The target was the integron gene cassette protein from Rhodopirellula sallentina.

Target sequence: MGFEIFAMSDDAAALPTREEFLTPFGDAIKSDADGWMQLDFGGIPNSCDVSYSVDDSGFVRGFTVFRPVTSPLLWAAIFALIRDYQFFVMWPGDCAPVVGDSGTPLPQGLADDFGDAIVAQSENDLPRLIKES

Starting binder: RILRLVDYYASRYPNITEEDIEEAMEIHKEENTEDLSDAQRAKDIVSILARIPAAKHNGDPRYLYGTMTKEEYLAEVLPDFDPDDPDYLASLNQ

All structures and outcomes here were predicted computationally, and none was checked by experiment.

The first mutant changed the binder's alanine 54 to lysine, in helix 3, where the alanine rested on the target's Trp36. With this change, the binder was predicted to grip the target about as well as before. Lys54 kept that contact and added a salt bridge to the target's Asp49, perhaps worth little because water competes for exposed charges. The starting design remained the incumbent.

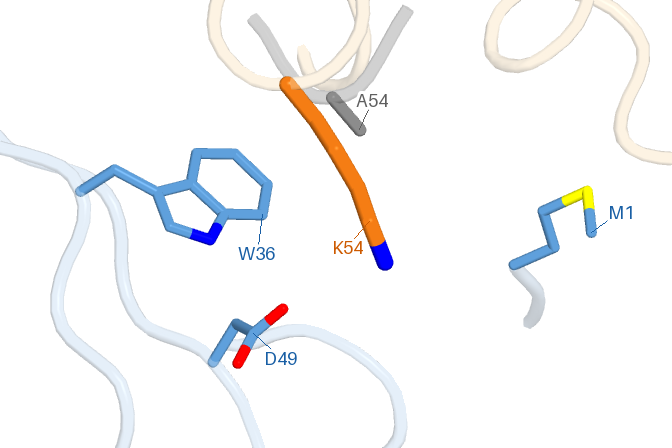
Alanine 54 to lysine near the target's Trp36 and Asp49, with the old side chain gray, the new one orange and target residues blue. Only one of the repeated predictions is pictured each time, with dashes for its possible hydrogen bonds; only those that persist from model to model count as bonds in the text.

The next mutant combined methionine 68 to isoleucine, in a loop, with lysine 70 to threonine and tyrosine 73 to tryptophan, in helix 5. Met68 had touched the target's Gly2, while Lys70 and Tyr73 lay against its Phe3 and hydrogen-bonded to its Ser133 and Pro68 backbone, respectively. Predicted engagement of the target was unchanged. All three replacements packed on Phe3, and Thr70 and Trp73 reached the target's Ile130, but both residues' old hydrogen bonds disappeared. Gains and losses may have cancelled, and none of the changes was kept.

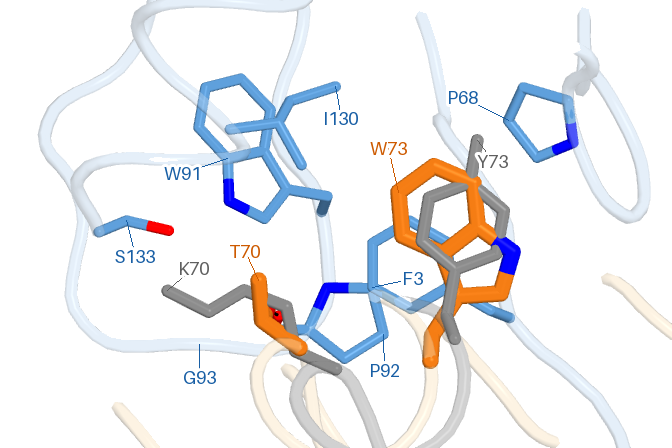
Lysine 70 to threonine and tyrosine 73 to tryptophan beside the target's Phe3, Pro68, Pro92 and Ile130.

Proline 53 to histidine, lysine 70 to histidine and tyrosine 88 to tryptophan came together. Pro53, in helix 3, had touched the target's Trp36, Lys70 its Phe3 and Ser133, and the loop residue Tyr88 its Asn124. With these in place, the binder appeared in the model to outbind the incumbent. His53 only grazed the target's Ser51, His70 held Phe3 and Ser133 while bonding to the target's Ile130 backbone, and Trp88 met its Pro127. The binder's Tyr13 also gained hydrogen bonds to Ser51. No single change could be credited, and all three were carried forward.

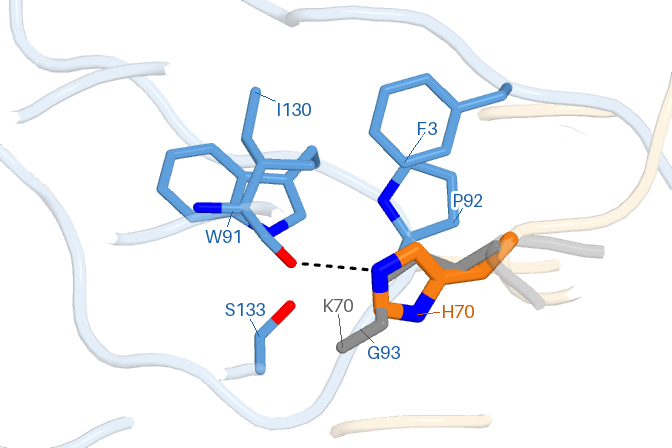
Lysine 70 to histidine among the target's Phe3, Ile130 and Ser133.

Histidine 70 to methionine then removed the ring that lay on the target's Phe3 and bonded to its Ile130 and Ser133. The computed grip was about the same. Met70 stayed on Phe3, touched the target's Gly93 and made a backbone hydrogen bond with its Met1, suggesting that other contacts could replace the histidine's. His70 stayed.

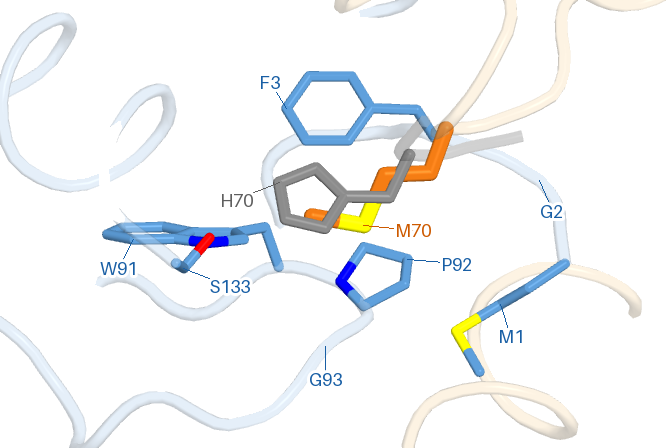
Histidine 70 to methionine near the target's Met1, Phe3, Gly93 and Ser133.

Arginine 12 to valine altered helix 1. The arginine had formed a salt bridge with the target's Asp11 and hydrogen bonds with its Ser9 and Ser53, while lying against its Arg61. The predicted outcome for engagement was an improvement. Val12 kept the backbone bond to Ser53 and settled on the target's Gly62. Relieving repulsion from the positively charged Arg61 probably outweighed the lost salt bridge. This mutant became the incumbent.

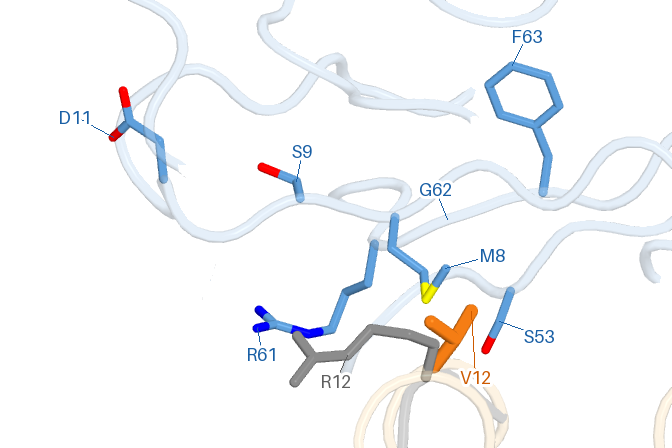
Arginine 12 to valine beside the target's Ser9, Asp11, Ser53, Arg61 and Gly62.

Aspartate 44 to glutamate lengthened a helix 3 side chain that touched the target's Met1. So changed, the binder appeared to match the incumbent's predicted binding. Glu44 merely brushed the target's Pro92. Neither acid had a charged partner, which may explain the indifference, and the aspartate was retained.

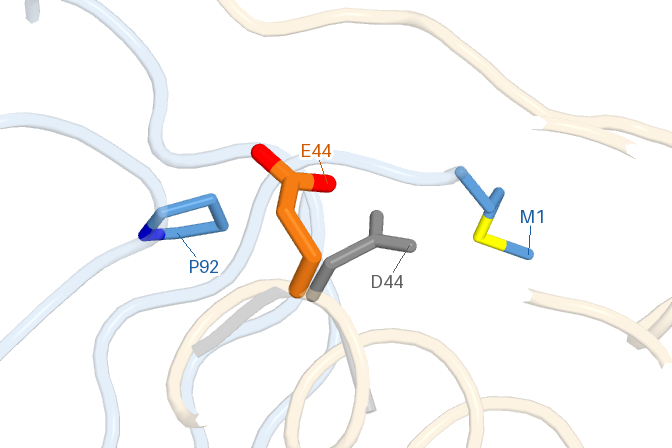
Aspartate 44 to glutamate near the target's Met1 and Pro92.

Another mutant made leucine 5 to alanine and valine 12 to arginine in helix 1, plus leucine 92 to histidine in a loop. Leu5 had packed on the target's Met8, Met90 and Phe114, Val12 on its Gly62, and Leu92 on its Pro72. This binder was predicted to grip worse. Ala5 reached only Phe114, Arg12 regained its salt bridge but again crowded the target's Arg61, and His92 stayed on Pro72. The returning arginine fitted the earlier result, though thinner hydrophobic packing could also have contributed. All three were dropped.

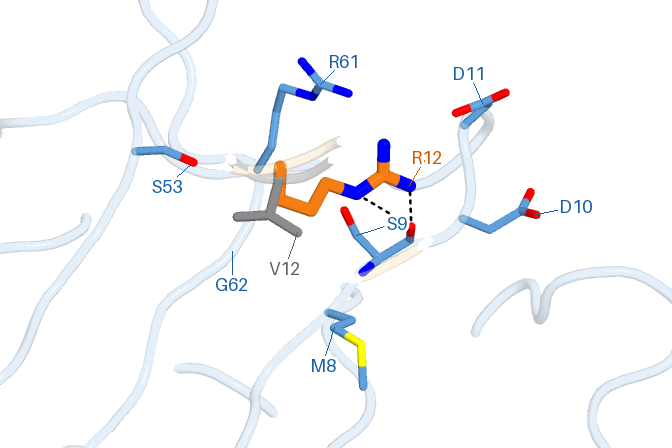
Valine 12 to arginine beside the target's Asp11, Ser53, Arg61 and Gly62.

Glycine 66 to asparagine added a side chain at a loop position with no steady target contact. The effect on modelled engagement was a gain. Asn66 scarcely touched the target's Arg67, but the neighbouring binder residue Thr67 gained hydrogen bonds to the target's Phe3 backbone, Glu4 and Arg67. Replacing the flexible glycine may have settled the loop into a more useful shape. The change was kept.

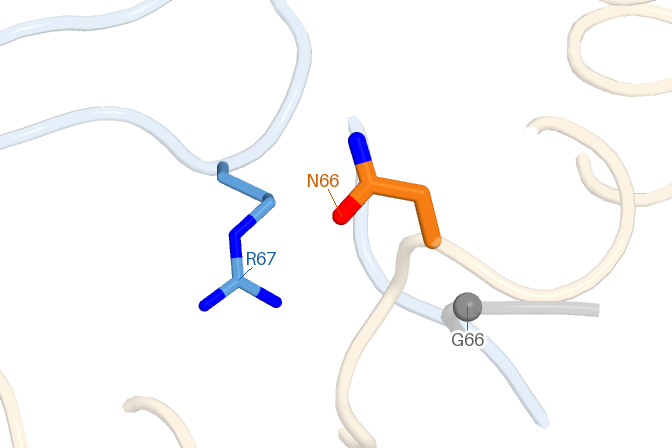
Glycine 66 to asparagine near the target's Arg67.

Aspartate 44 to glutamate was next joined by two loop changes, threonine 67 to glycine and proline 86 to valine. Asp44 had touched the target's Met1, Thr67 its Gly2, Phe3, Glu4 and Arg67, and Pro86 nothing consistently. In the prediction, this binder underperformed the incumbent. Glu44 remained on Met1 and Val86 found no partner, while Gly67 lost the threonine's hydrogen bonds. That loss was a plausible cause, though not isolated here, and the mutant was set aside.

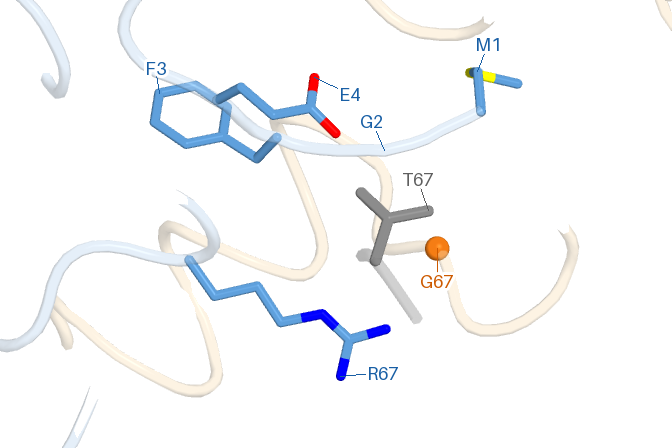
Threonine 67 to glycine beside the target's Gly2, Phe3, Glu4 and Arg67.

Tyrosine 9 to asparagine was tried with aspartate 44 to glutamate and histidine 70 to valine. Tyr9, in helix 1, had packed on the target's Phe6 and Met8 and hydrogen-bonded to its Thr64. Asp44 had touched the target's Met1, and His70 its Phe3, Ile130 and Ser133. The expected grip was weaker. Asn9 retained only Met8, Glu44 stayed on Met1, and Val70 packed on the target's Phe3 and Pro92 without hydrogen bonds. Since position 70 had tolerated methionine, the missing tyrosine was the stronger suspect. The incumbent stood.

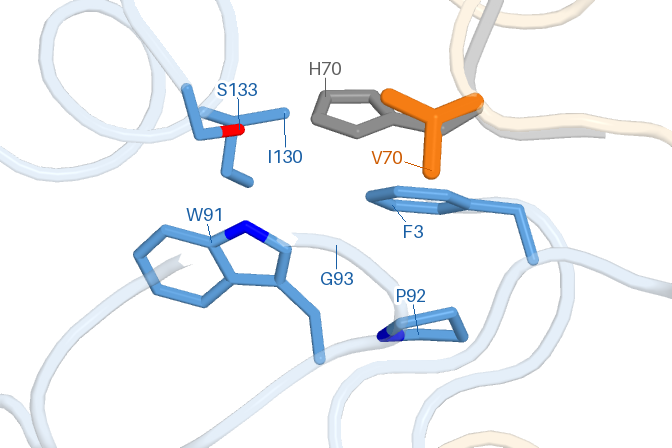
Histidine 70 to valine among the target's Phe3, Pro92, Ile130 and Ser133.

Tyrosine 9 to aspartate, on its own, replaced the residue spanning the target's Phe6, Met8 and Thr64. The outcome for predicted engagement was a large loss. Asp9 touched only Met8, and the binder's Tyr13 and Thr67 also lost hydrogen bonds. A short, charged side chain was probably a poor substitute for a ring on this hydrophobic strand surface. It was rejected.

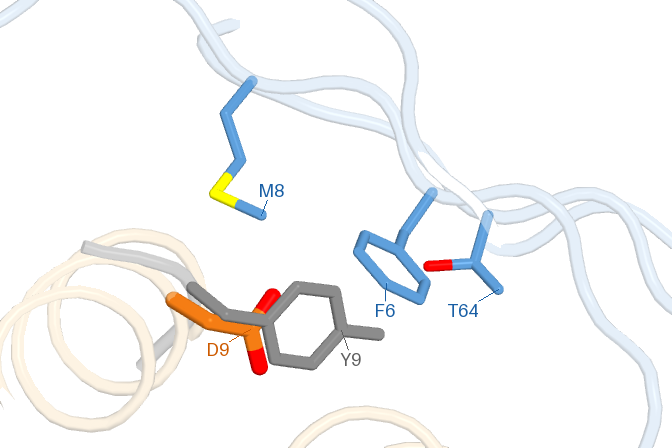
Tyrosine 9 to aspartate against the target's Phe6, Met8 and Thr64.

Phenylalanine 81 to glutamine changed a loop residue lying on the target's helix at Pro127, Arg128 and Lys131. With glutamine there, modelled binding appeared level with the incumbent's. Gln81 made only glancing contact with Lys131, while the binder's Leu78 picked up the target's Ile130. The ring's packing seemed dispensable, but the change was not adopted.

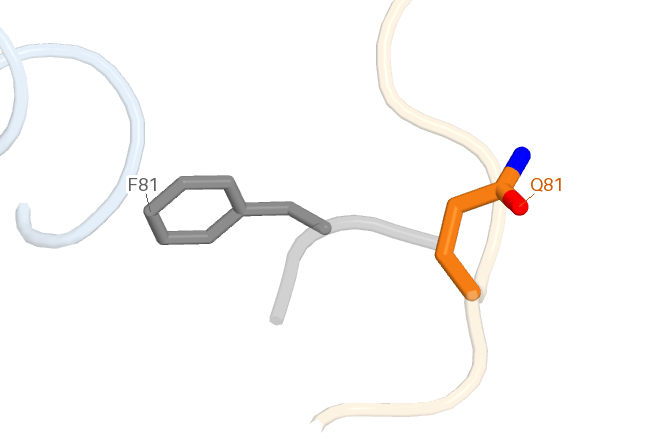
Phenylalanine 81 to glutamine, with the old binder laid onto the new pose and no target residue near enough to draw.

Tyrosine 9 to glutamine put a neutral, flexible side chain where the tyrosine met the target's Phe6, Met8 and Thr64. The binder was predicted to hold the target less well. Like asparagine and aspartate, Gln9 kept only Met8. Charge alone therefore could not explain this position, which likely needed the ring's packing, the hydroxyl's reach or both. Tyr9 stayed.

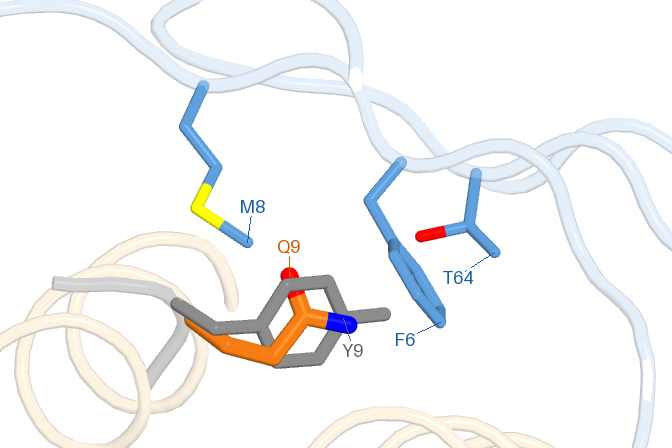
Tyrosine 9 to glutamine against the target's Phe6, Met8 and Thr64.

Arginine 1 to phenylalanine, at the binder's tip, accompanied arginine 51 to glutamine and asparagine 58 to valine, in helix 3. Arg1 had grazed the target's Asp113, Arg51 had packed on its Phe66 and formed a salt bridge with its Glu4, and Asn58 had touched its Trp36. Computed engagement declined. Phe1 packed on the target's Asp113 and Phe114 and Val58 stayed on Trp36, but Gln51 left Phe66 and traded the salt bridge for a hydrogen bond. That trade may have been costly, although the binder's Leu5 and Lys43 lost contacts too. None of the three was kept.

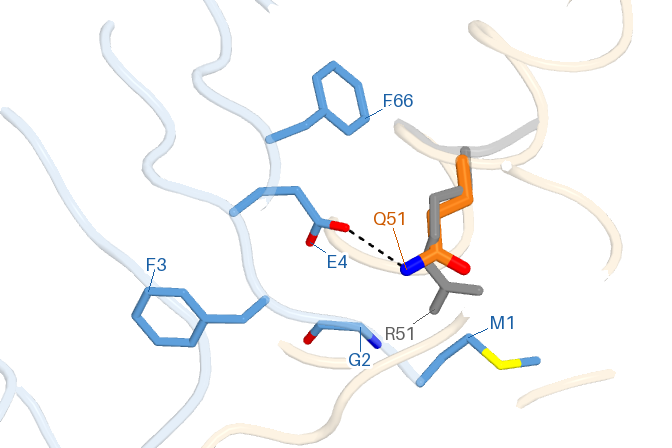
Arginine 51 to glutamine near the target's Met1, Glu4 and Phe66.

Phenylalanine 81 to tyrosine added a hydroxyl to the ring on the target's Pro127, Arg128 and Lys131. This binder appeared to equal the incumbent in predicted binding. Tyr81 kept Lys131 and hydrogen-bonded to the target's Glu132, but left the other two. As with glutamine, the position seemed permissive, and Phe81 remained.

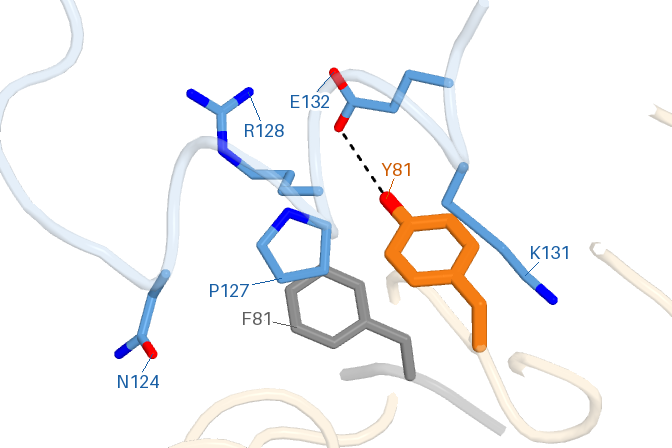
Phenylalanine 81 to tyrosine by the target's Pro127, Arg128, Lys131 and Glu132.

Leucine 74 to valine shortened a helix 5 side chain resting on the target's Ile130 and Lys131. The binder was predicted to grip better. Val74 kept both partners, while the binder's Leu78 gained Ile130 and its Leu36 and Arg51 packed on the target's Met1 and Glu4. The smaller residue may have allowed closer seating, though the contacts did not clearly explain the gain. This became the incumbent.

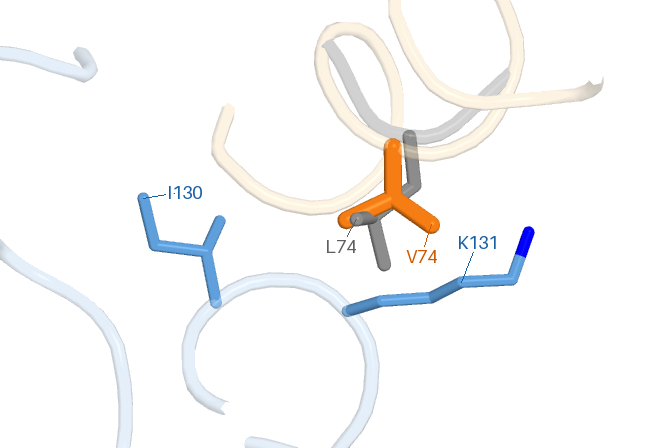
Leucine 74 to valine against the target's Ile130 and Lys131.

Alanine 54 to lysine was repeated, the alanine now touching the target's Trp36 and Phe66. The result for modelled engagement was no change. Lys54 kept both and again paired with the target's Asp49, while the binder's His57 and Asn58 lost contacts. The salt bridge evidently brought no net benefit, and Ala54 stayed.

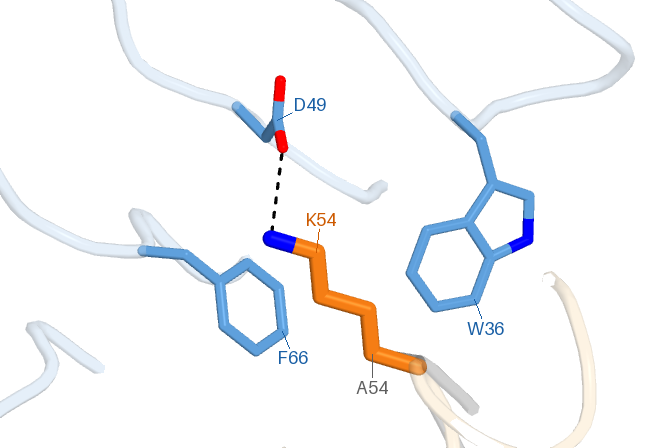
Alanine 54 to lysine among the target's Trp36, Asp49 and Phe66.

Asparagine 66 to glutamate put an acid at the loop position touching the target's Arg67. With it in place, the binder appeared to match the incumbent's computed affinity. Glu66 bonded to Arg67 through its backbone and formed no salt bridge, consistent with loop shape mattering more here than side-chain chemistry. Asn66 was retained.

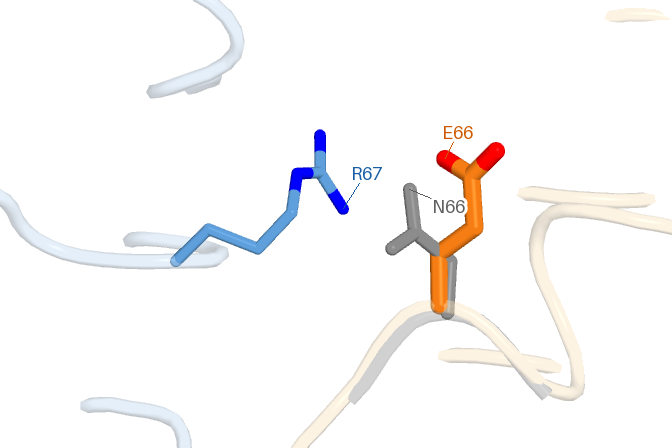
Asparagine 66 to glutamate near the target's Arg67.

Threonine 67 to glycine, by itself, removed the loop side chain that packed on the target's Gly2, at a position bonded to its Phe3 backbone and Glu4. The predicted grip was far worse. Gly67 barely reached the target's Met1 and Gly2, and the binder's Val74 lost the target's Ile130. The threonine probably both anchored the target's N-terminus and restrained the loop, so it stayed.

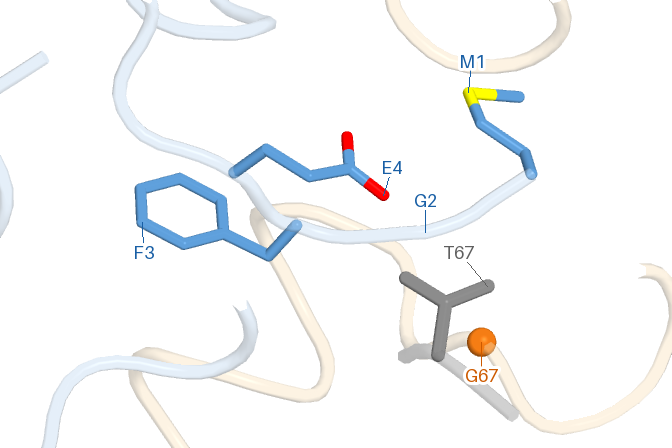
Threonine 67 to glycine beside the target's Met1, Gly2, Phe3 and Glu4.

The best design overall was the leucine 74 to valine mutant, which also carried Val12, His53, Asn66, His70 and Trp88. It was predicted to bind far better than the start, with a confidently modelled interface.

Final binder: RILRLVDYYASVYPNITEEDIEEAMEIHKEENTEDLSDAQRAKDIVSILARIHAAKHNGDPRYLYNTMTHEEYVAEVLPDFDPDDPDWLASLNQ

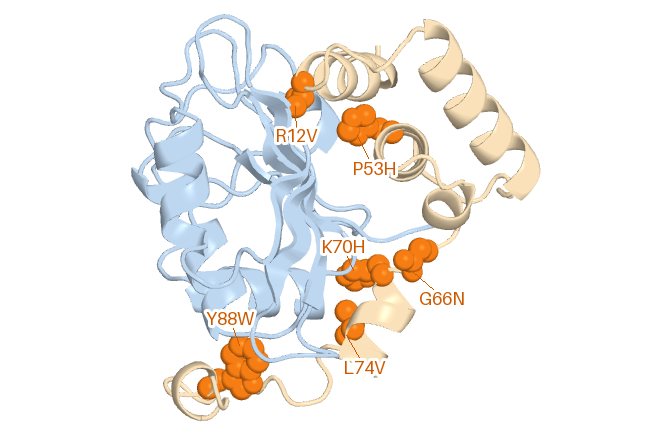
The whole final complex, with the target pale blue, the binder pale orange and side chains that differ from the start as orange spheres.

The predictions favored two anchors above all: tyrosine at binder position 9, spanning the target's Phe6, Met8 and Thr64, and threonine at 67, hydrogen-bonding to its Phe3 backbone and Glu4. They also favored a small, uncharged residue at 12 beside the target's Arg61, a residue other than glycine at 66, and valine over leucine at 74 against the target's Ile130. Leu5 on the target's hydrophobic patch and Arg51 on its Glu4 looked worth preserving, though neither was changed alone. The binder's Tyr13, Lys43 and Tyr73 supplied hydrogen bonds to the target's backbone, but their individual worth was not established. Binder positions 44, 54, 70 and 81 tolerated the single changes tried, and an extra salt bridge to the target's Asp49 earned nothing. The predictions argued against smaller polar or acidic residues at 9, arginine at 12, and glycine at either 66 or 67.